A binder at this site on the DUF1905 domain-containing protein from Candidatus Saccharibacteria faced a mixed chemical problem. Aromatic and aliphatic side chains lay among polar groups and loop backbone, and covering the greasy parts risked stripping water from the polar ones without giving them new partners. All structures and binding outcomes described here were computational estimates, and none was measured.

Target sequence: MAKPYTFTAEVCLFPQAGGWYYVAAPQEFTDELKPLAVRGLVAVEATVGGSSWQTSLLPMGDGSQFLALPAKVRQKEQITIGDVIEVSFVVR

Starting minibinder, 79 residues: QSVDEAAKLAYDKMTDKEKKEGEALARKARKEGKDNDEIFVLLYEKFAGSPSAQFYTYSTEKGTYPNGFAFALYVIKNN

Predicted complex (target, then binder):
Amino acid sequence: MAKPYTFTAEVCLFPQAGGWYYVAAPQEFTDELKPLAVRGLVAVEATVGGSSWQTSLLPMGDGSQFLALPAKVRQKEQITIGDVIEVSFVVR
Amino acid sequence: QSVDEAAKLAYDKMTDKEKKEGEALARKARKEGKDNDEIFVLLYEKFAGSPSAQFYTYSTEKGTYPNGFAFALYVIKNN
Repeated sequence: MAKPYTFTAEVCLFPQAGGWYYVAAPQEFTDELKPLAVRGLVAVEATVGGSSWQTSLLPMGDGSQFLALPAKVRQKEQITIGDVIEVSFVVR
Repeated sequence: QSVDEAAKLAYDKMTDKEKKEGEALARKARKEGKDNDEIFVLLYEKFAGSPSAQFYTYSTEKGTYPNGFAFALYVIKNN
């Protein structure tokens, strides 16, 4: 069974028109996740509340990663900007 | 330098083939009902290994990003 990671984070919006919602993964995961990255991406199955989906962690630019929050997940879990949510993921 | 300016510069470094492929991917994904966060992941995954995306970076107040990130931003904004 793959190692689960869990963290809490504030939901942010990327600030351009057409932007997207995301959470930043904690910096302390960076060293452990870096060798798992393929072309800068870490493939995961993410879980928030009752929603699970396949996606990738993407680089934040400071060496850490972020997780985009699809509209379907935000709608089901009633998530909006500024909420603090618990996120878990396993590397796949 | 603004994120929009950086995204345009990143777009300009990609080949014409990559530009067409990125735009087609974004339009197809939108037709399938995918939102911007899903499209961004698809675009970044597709172009993360591109020499143009892998060897160039851009910088903003929030940090320094691979060119493929900024390219995906530009494609999403304009498609």

The starting design met the target mainly through its third helix and the loop just before it. It served as the first running best, and each mutant was made from, and compared with, the running best of the time.

The first mutant changed Val3 to Phe in the binder's first helix, where valine had rested against target Gln16. Computed binding held level, and the mutation was not kept. The ring reached target Phe14 as well as Gln16, but the added aromatic contact apparently offered little net benefit.

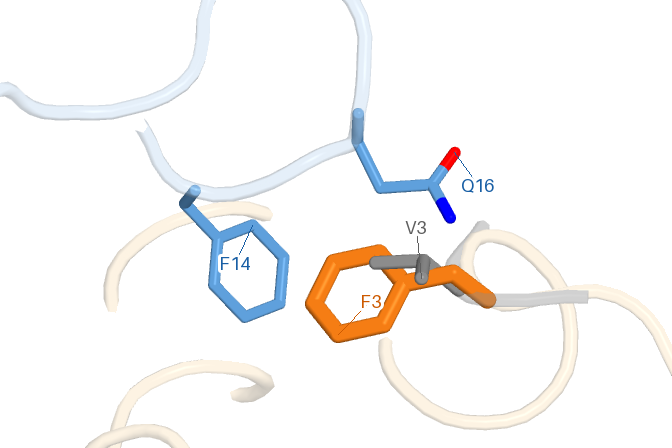
Val3 to Phe, with the old binder laid onto the new pose, the old side chain gray, the new one orange, and target Phe14 and Gln16 blue. In every panel, a dashed line is a polar contact in that particular model; only those that persist from model to model count as bonds in the text.

Glu45 to Met altered a third-helix residue that had lain against target Leu41 and hydrogen-bonded to target Ser56. Computed binding went down, so glutamate stayed. The mutant could not be placed reliably on the target. Methionine could in principle cover a leucine, but its sulfur was probably a poor substitute for a carboxylate as a hydrogen-bond acceptor.

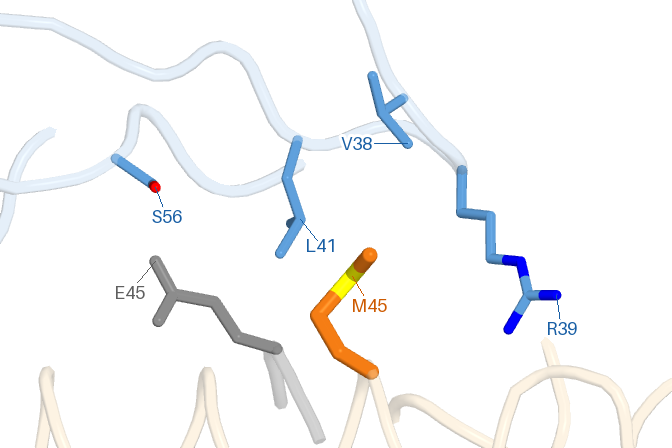
Glu45 to Met, shown with target Val38, Arg39, Leu41 and Ser56.

Asn36 to Ser shortened a third-helix side chain that had only grazed target Gly18. There was little change in computed binding, and the running best stood. Serine made no lasting target contact, while binder Phe69 settled against target Trp20. In this background, the asparagine seemed to contribute little.

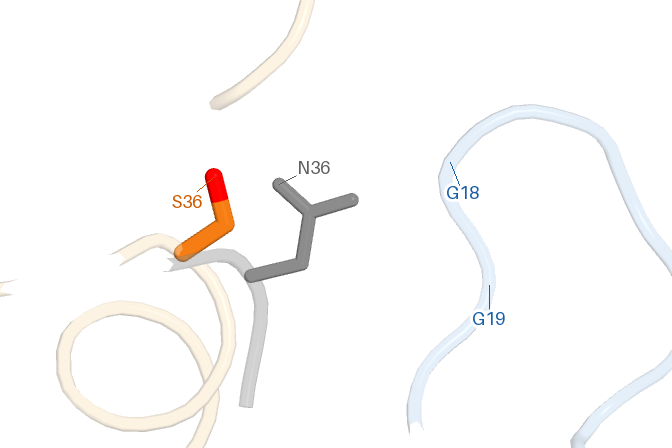
Asn36 to Ser, shown with target Gly18 and Gly19.

The next mutant combined Asp35 to Trp, Glu45 to Tyr and Ile76 to Met. Loop residue Asp35 had touched target Pro70 and Ala71 and hydrogen-bonded to the Ala71 backbone. Glu45 had engaged target Leu41 and Ser56, whereas Ile76, in the fourth helix, had no consistent partner. Computed binding fell and the set was dropped. No dependable pose emerged, but replacing hydrogen-bonding carboxylates with bulky rings was a plausible cause.

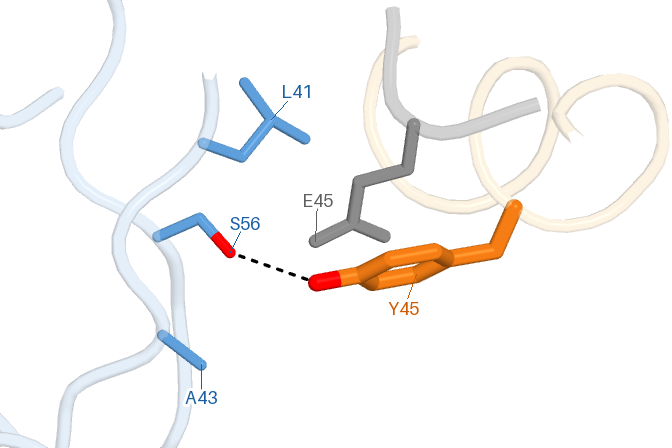
Glu45 to Tyr, shown with target Leu41, Ala43 and Ser56.

Asp4 to Leu, Glu45 to Gln and Phe69 to Met came together. Asp4, in the first helix, had brushed target Gln16, Glu45 had bonded to target Ser56, and Phe69, in the fourth helix, had lacked a steady contact. This mutant lowered computed binding and was discarded. Its placement was uncertain. Since glutamine could still hydrogen-bond, the loss hinted that the charge at position 45 mattered, although either companion mutation might have been responsible.

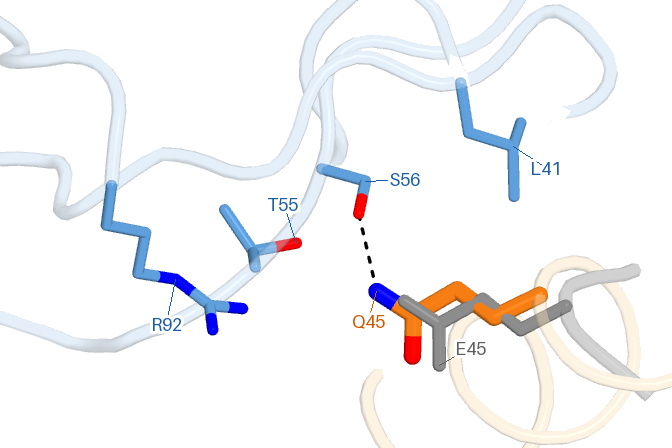
Glu45 to Gln, shown with target Leu41, Thr55, Ser56 and Arg92.

Another mutant carried Asp35 to Val, Tyr65 to Leu and Phe69 to Met. Asp35 had bonded to the backbone of target Ala71, Tyr65 in the second strand had skimmed target Met60 and Gly61, and Phe69 had no regular partner. Computed binding went down, and none was retained. The complex was not modelled with confidence. Valine's side chain could not accept the hydrogen bond, which offered one possible explanation.

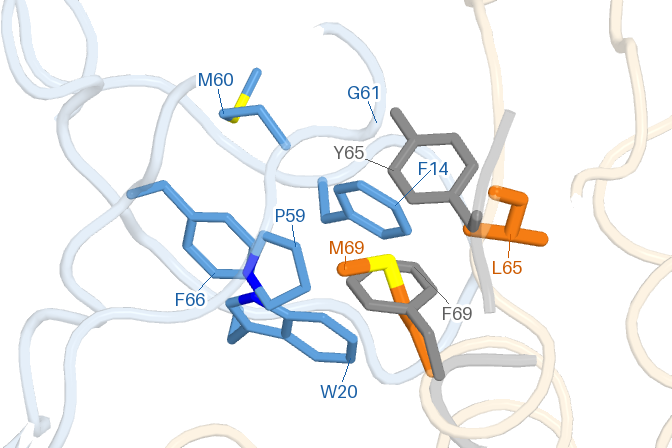
Tyr65 to Leu and Phe69 to Met, laid onto the earlier design's pose, with target Phe14, Trp20, Met60, Gly61 and Phe66.

Asp35 to Val, Asn36 to His and Asp37 to Ser rewrote the entry to the third helix. Asp35 had met target Pro70 and Ala71, and Asn36 had just reached target Gly18. Asp37 had sat against target Trp20, Leu69 and Pro70 while forming a salt bridge with target Arg74. The result was a drop in computed binding, so the starting design remained. No reliable pose was available, but removing both acids near an arginine may have cost too much electrostatic attraction.

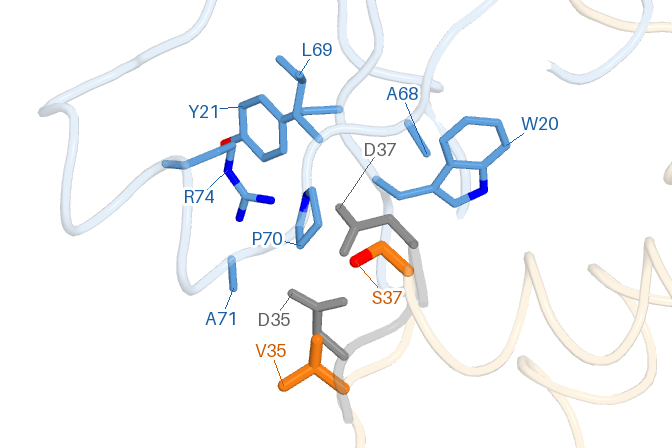
Asp37 to Ser and Asp35 to Val, shown with target Trp20, Leu69, Pro70, Ala71 and Arg74.

Glu38 to Arg reversed the charge of a third-helix residue that had leaned on target Pro70. Computed binding declined, and arginine was rejected. Its contacts could not be established. A positive side chain was probably unwelcome near a stretch of the target bearing Lys72 and Arg74.

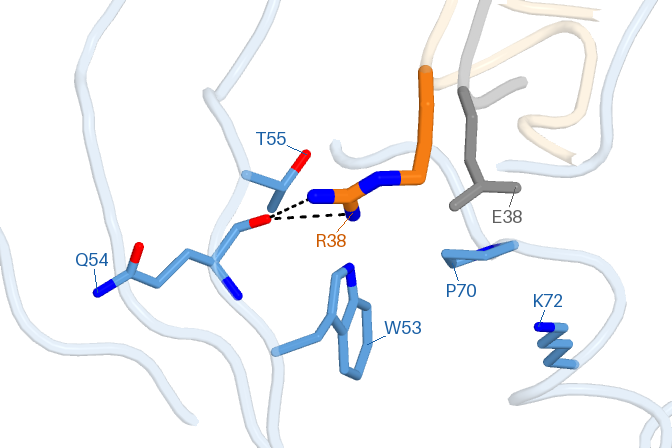
Glu38 to Arg, shown with target Trp53, Gln54, Thr55, Pro70 and Lys72.

Asp37 to Asn was tested with Val41 to Ala and Tyr65 to Arg. Asp37 had paired with target Arg74. Val41, in the same helix, had lightly touched target Thr55, Ser56, Leu58 and Ala68, as Tyr65 had target Met60 and Gly61. With these mutations computed binding went down, and they were set aside. The binding geometry was unresolved. Losing the salt bridge without compensation might have contributed, but its effect could not be separated from the others.

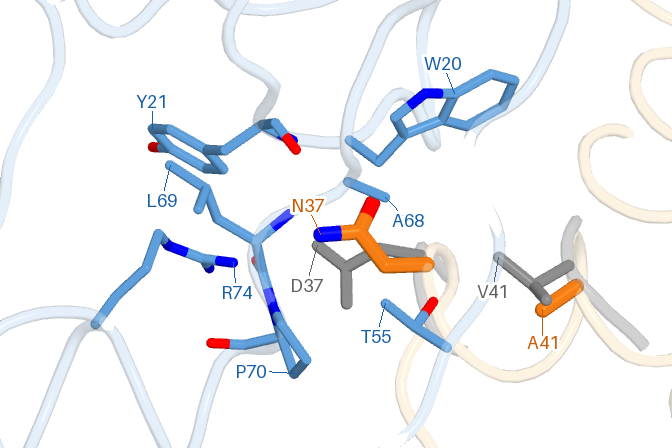
Asp37 to Asn and Val41 to Ala, laid onto the earlier design's pose, with target Trp20, Thr55, Ala68, Leu69 and Arg74.

Asp37 to Glu added a methylene to the acid that had contacted target Trp20, Leu69, Pro70 and Arg74. Computed binding went up, making this mutant the running best. Glutamate preserved those contacts, including the salt bridge, and also touched target Ala68 and hydrogen-bonded to the backbone of target Tyr21. Nearby, the backbone of binder Gly33 bonded to target Lys72, and binder Asp35 to that lysine's backbone. The extra reach likely let the carboxylate satisfy the target's main chain while still pairing with the arginine.

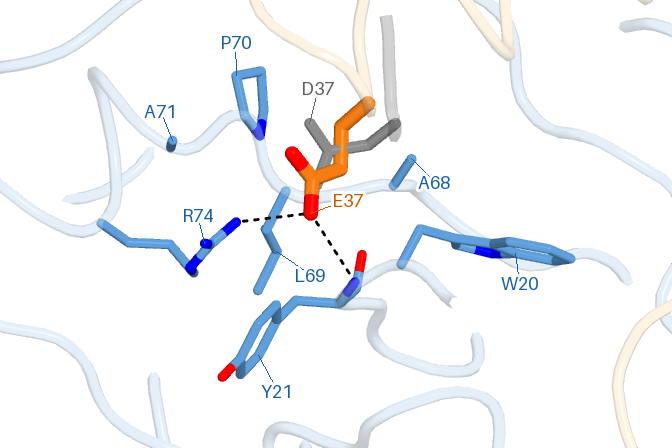
Asp37 to Glu, shown with target Trp20, Tyr21, Ala68, Leu69, Pro70 and Arg74.

On that background came Val3 to Phe, Glu37 to Ser and Leu73 to Ala. Val3 had touched target Gln16, Glu37 had linked target Tyr21 and Arg74, and Leu73 in the fourth helix had rested on target Trp20. Computed binding rose, and all three were carried forward.

Ser37 hydrogen-bonded to target Arg74 and the backbone of target Tyr21 and Leu69, while binder Asp35 took over the salt bridge. Ala73 still touched target Trp20, and its backbone bonded to target Gln16. Phe3 lay against target Phe14, and binder Asn36 gained bonds to the backbone of target Gly18 and Gly19. The bonds to target Lys72 disappeared, as did a contact between binder Tyr58 and target Pro15. Smaller side chains may have allowed a closer fit, though no single mutation could be credited. Ser37 had also appeared in a losing mutant that lacked Asp35 and Asn36, suggesting that it depended on those neighbours.

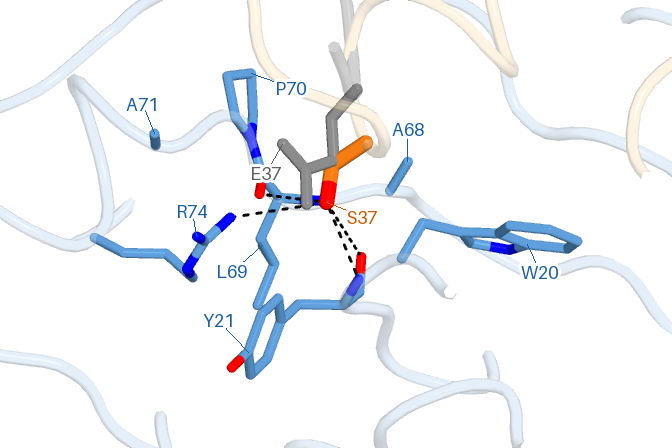
Glu37 to Ser, shown with target Trp20, Tyr21, Leu69, Pro70 and Arg74.

Glu45 to Asp shortened the acid that had lain against target Leu41 and Ser56 and bonded to the serine. This sent computed binding down, and Glu45 was retained. Aspartate still touched Leu41 but lost Ser56, and a new contact between binder Tyr65 and target Gly61 did not make up the difference. Charge alone was apparently insufficient without glutamate's length.

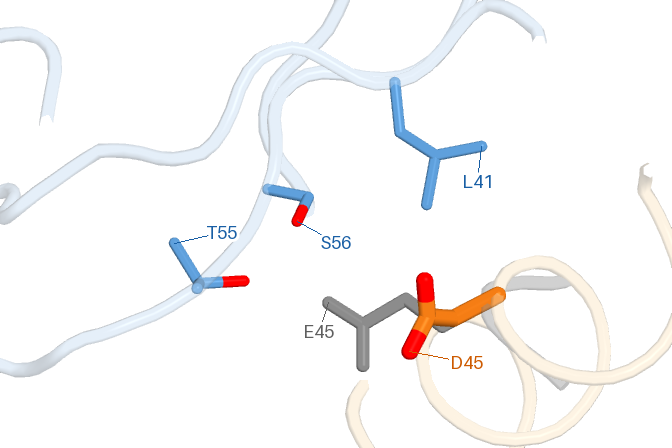
Glu45 to Asp, shown with target Leu41, Thr55 and Ser56.

Lys62 to Trp, Thr64 to Tyr and Phe69 to Ile followed. Loop residue Lys62 had touched target Pro15 and bonded to its backbone, and Thr64 in the second strand had grazed target Met60 and Gly61. Phe69 by then sat among target Phe14, Trp20 and Phe66. Computed binding stayed about the same, leaving the running best in place.

Trp62 covered target Phe14, Pro15 and Gln16 but lacked lysine's hydrogen bond. Tyr64 contacted target Gly61, with a bond between their backbones, and Ile69 met target Leu58 and Phe66. Binder Tyr44 gained a bond to the backbone of target Arg39, while binder Asn36 lost its bond to target Gly19. The gains and losses plausibly cancelled.

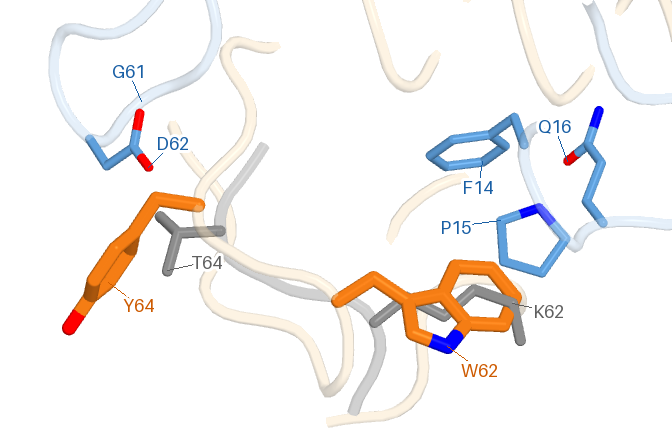
Lys62 to Trp and Thr64 to Tyr, shown with target Phe14, Pro15, Gln16, Gly61 and Asp62.

Phe40 to Trp enlarged a third-helix ring that had nestled among target Trp20, Leu58 and Phe66. Computed binding went down, so phenylalanine remained. Tryptophan kept contact only with Trp20, suggesting that the indole was too large or the wrong shape to sit against the whole hydrophobic patch.

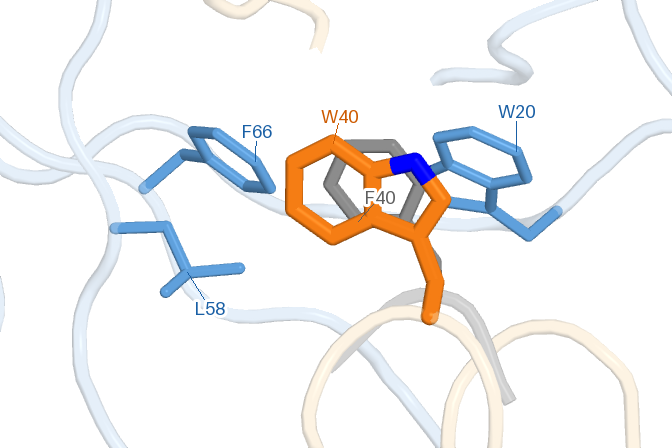
Phe40 to Trp, shown with target Trp20, Leu58 and Phe66.

Ile76 to Leu moved the branch point of a fourth-helix side chain that had made only glancing contact with target Gln16, Gly18 and Trp20. Computed binding increased, and the mutant became the running best. Leucine settled onto Trp20, and binder Tyr65 gained contact with target Gly61. Branching farther from the backbone probably brought the methyl groups onto the indole, and leucine's greater helix propensity may also have helped.

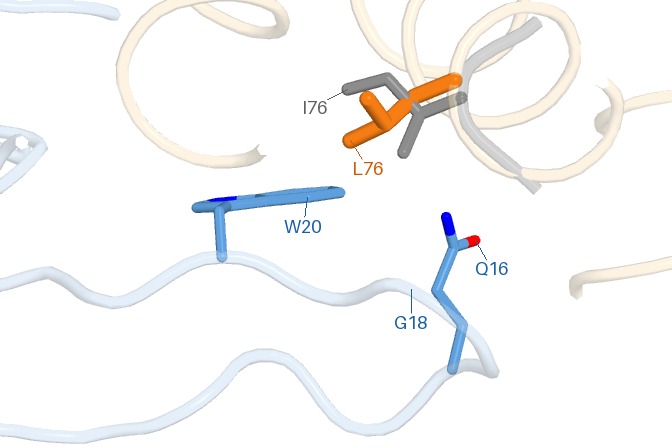
Ile76 to Leu, shown with target Gln16, Gly18 and Trp20.

Glu32 to Asp, Pro66 to Ser and Gly68 to Val changed the second helix, second strand and fourth helix, respectively. None of the old residues had been in steady contact with the target. Computed binding went up, and the set was adopted. The new residues also lacked stable target contacts. Elsewhere, binder Glu38 came against target Pro70, and binder Tyr65 withdrew from target Met60 and Gly61. These contacts did not explain the gain, which may have reflected an adjustment within the binder's fold.

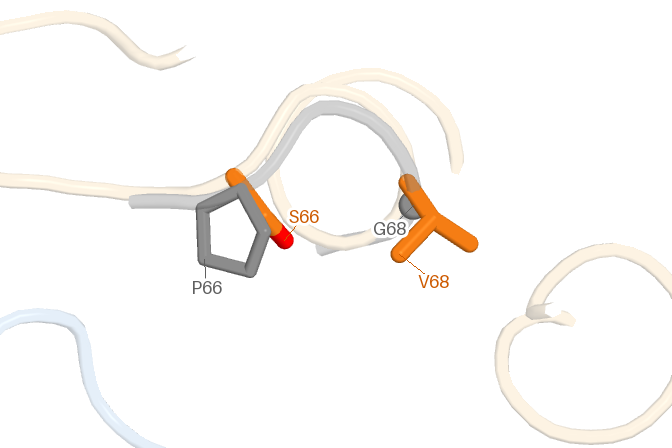
Pro66 to Ser and Gly68 to Val, with no target residue close enough to be drawn.

That mutant was the best design overall, with computed binding far above that of the start. Its net mutations were Val3 to Phe, Glu32 to Asp, Asp37 to Ser, Pro66 to Ser, Gly68 to Val, Leu73 to Ala and Ile76 to Leu.

Final sequence: QSFDEAAKLAYDKMTDKEKKEGEALARKARKDGKDNSEIFVLLYEKFAGSPSAQFYTYSTEKGTYSNVFAFAAYVLKNN

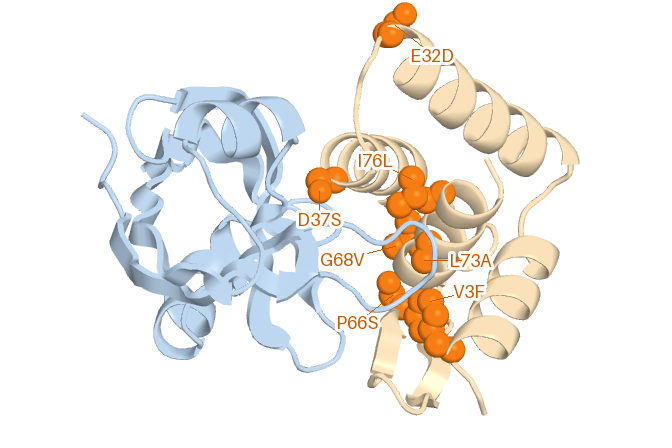
The whole final complex, with the target pale blue, the binder pale orange, and side chains that differ from the start as orange spheres.

The predictions favored a binder with closely fitted hydrophobic side chains flanked by well-placed polar groups. Binder Phe40 covered target Trp20, Leu58 and Phe66, and binder Tyr44 extended the packing to target Leu41 and Pro59. Binder Phe69, Ala73 and Leu76 also gathered around the target's tryptophan, with leucine preferred to isoleucine at position 76. Near target Arg74, the favored arrangement was an acid at binder position 35, asparagine at 36, and a residue at 37 able to bond to the target's backbone: glutamate, or serine alongside its companion mutations. Binder position 45 was best served by glutamate, long enough to reach target Ser56.

The predictions argued against a larger ring at binder position 40, arginine at 38, and a shorter acid or methionine at 45. Less directly, since the evidence came from combined mutations, they disfavored hydrophobic replacements for Asp35. Extra aromatic contact around target Phe14 brought no clear computed gain by itself, so the favored priorities were a snug fit around target Trp20 and hydrogen-bond partners for the neighbouring target backbone.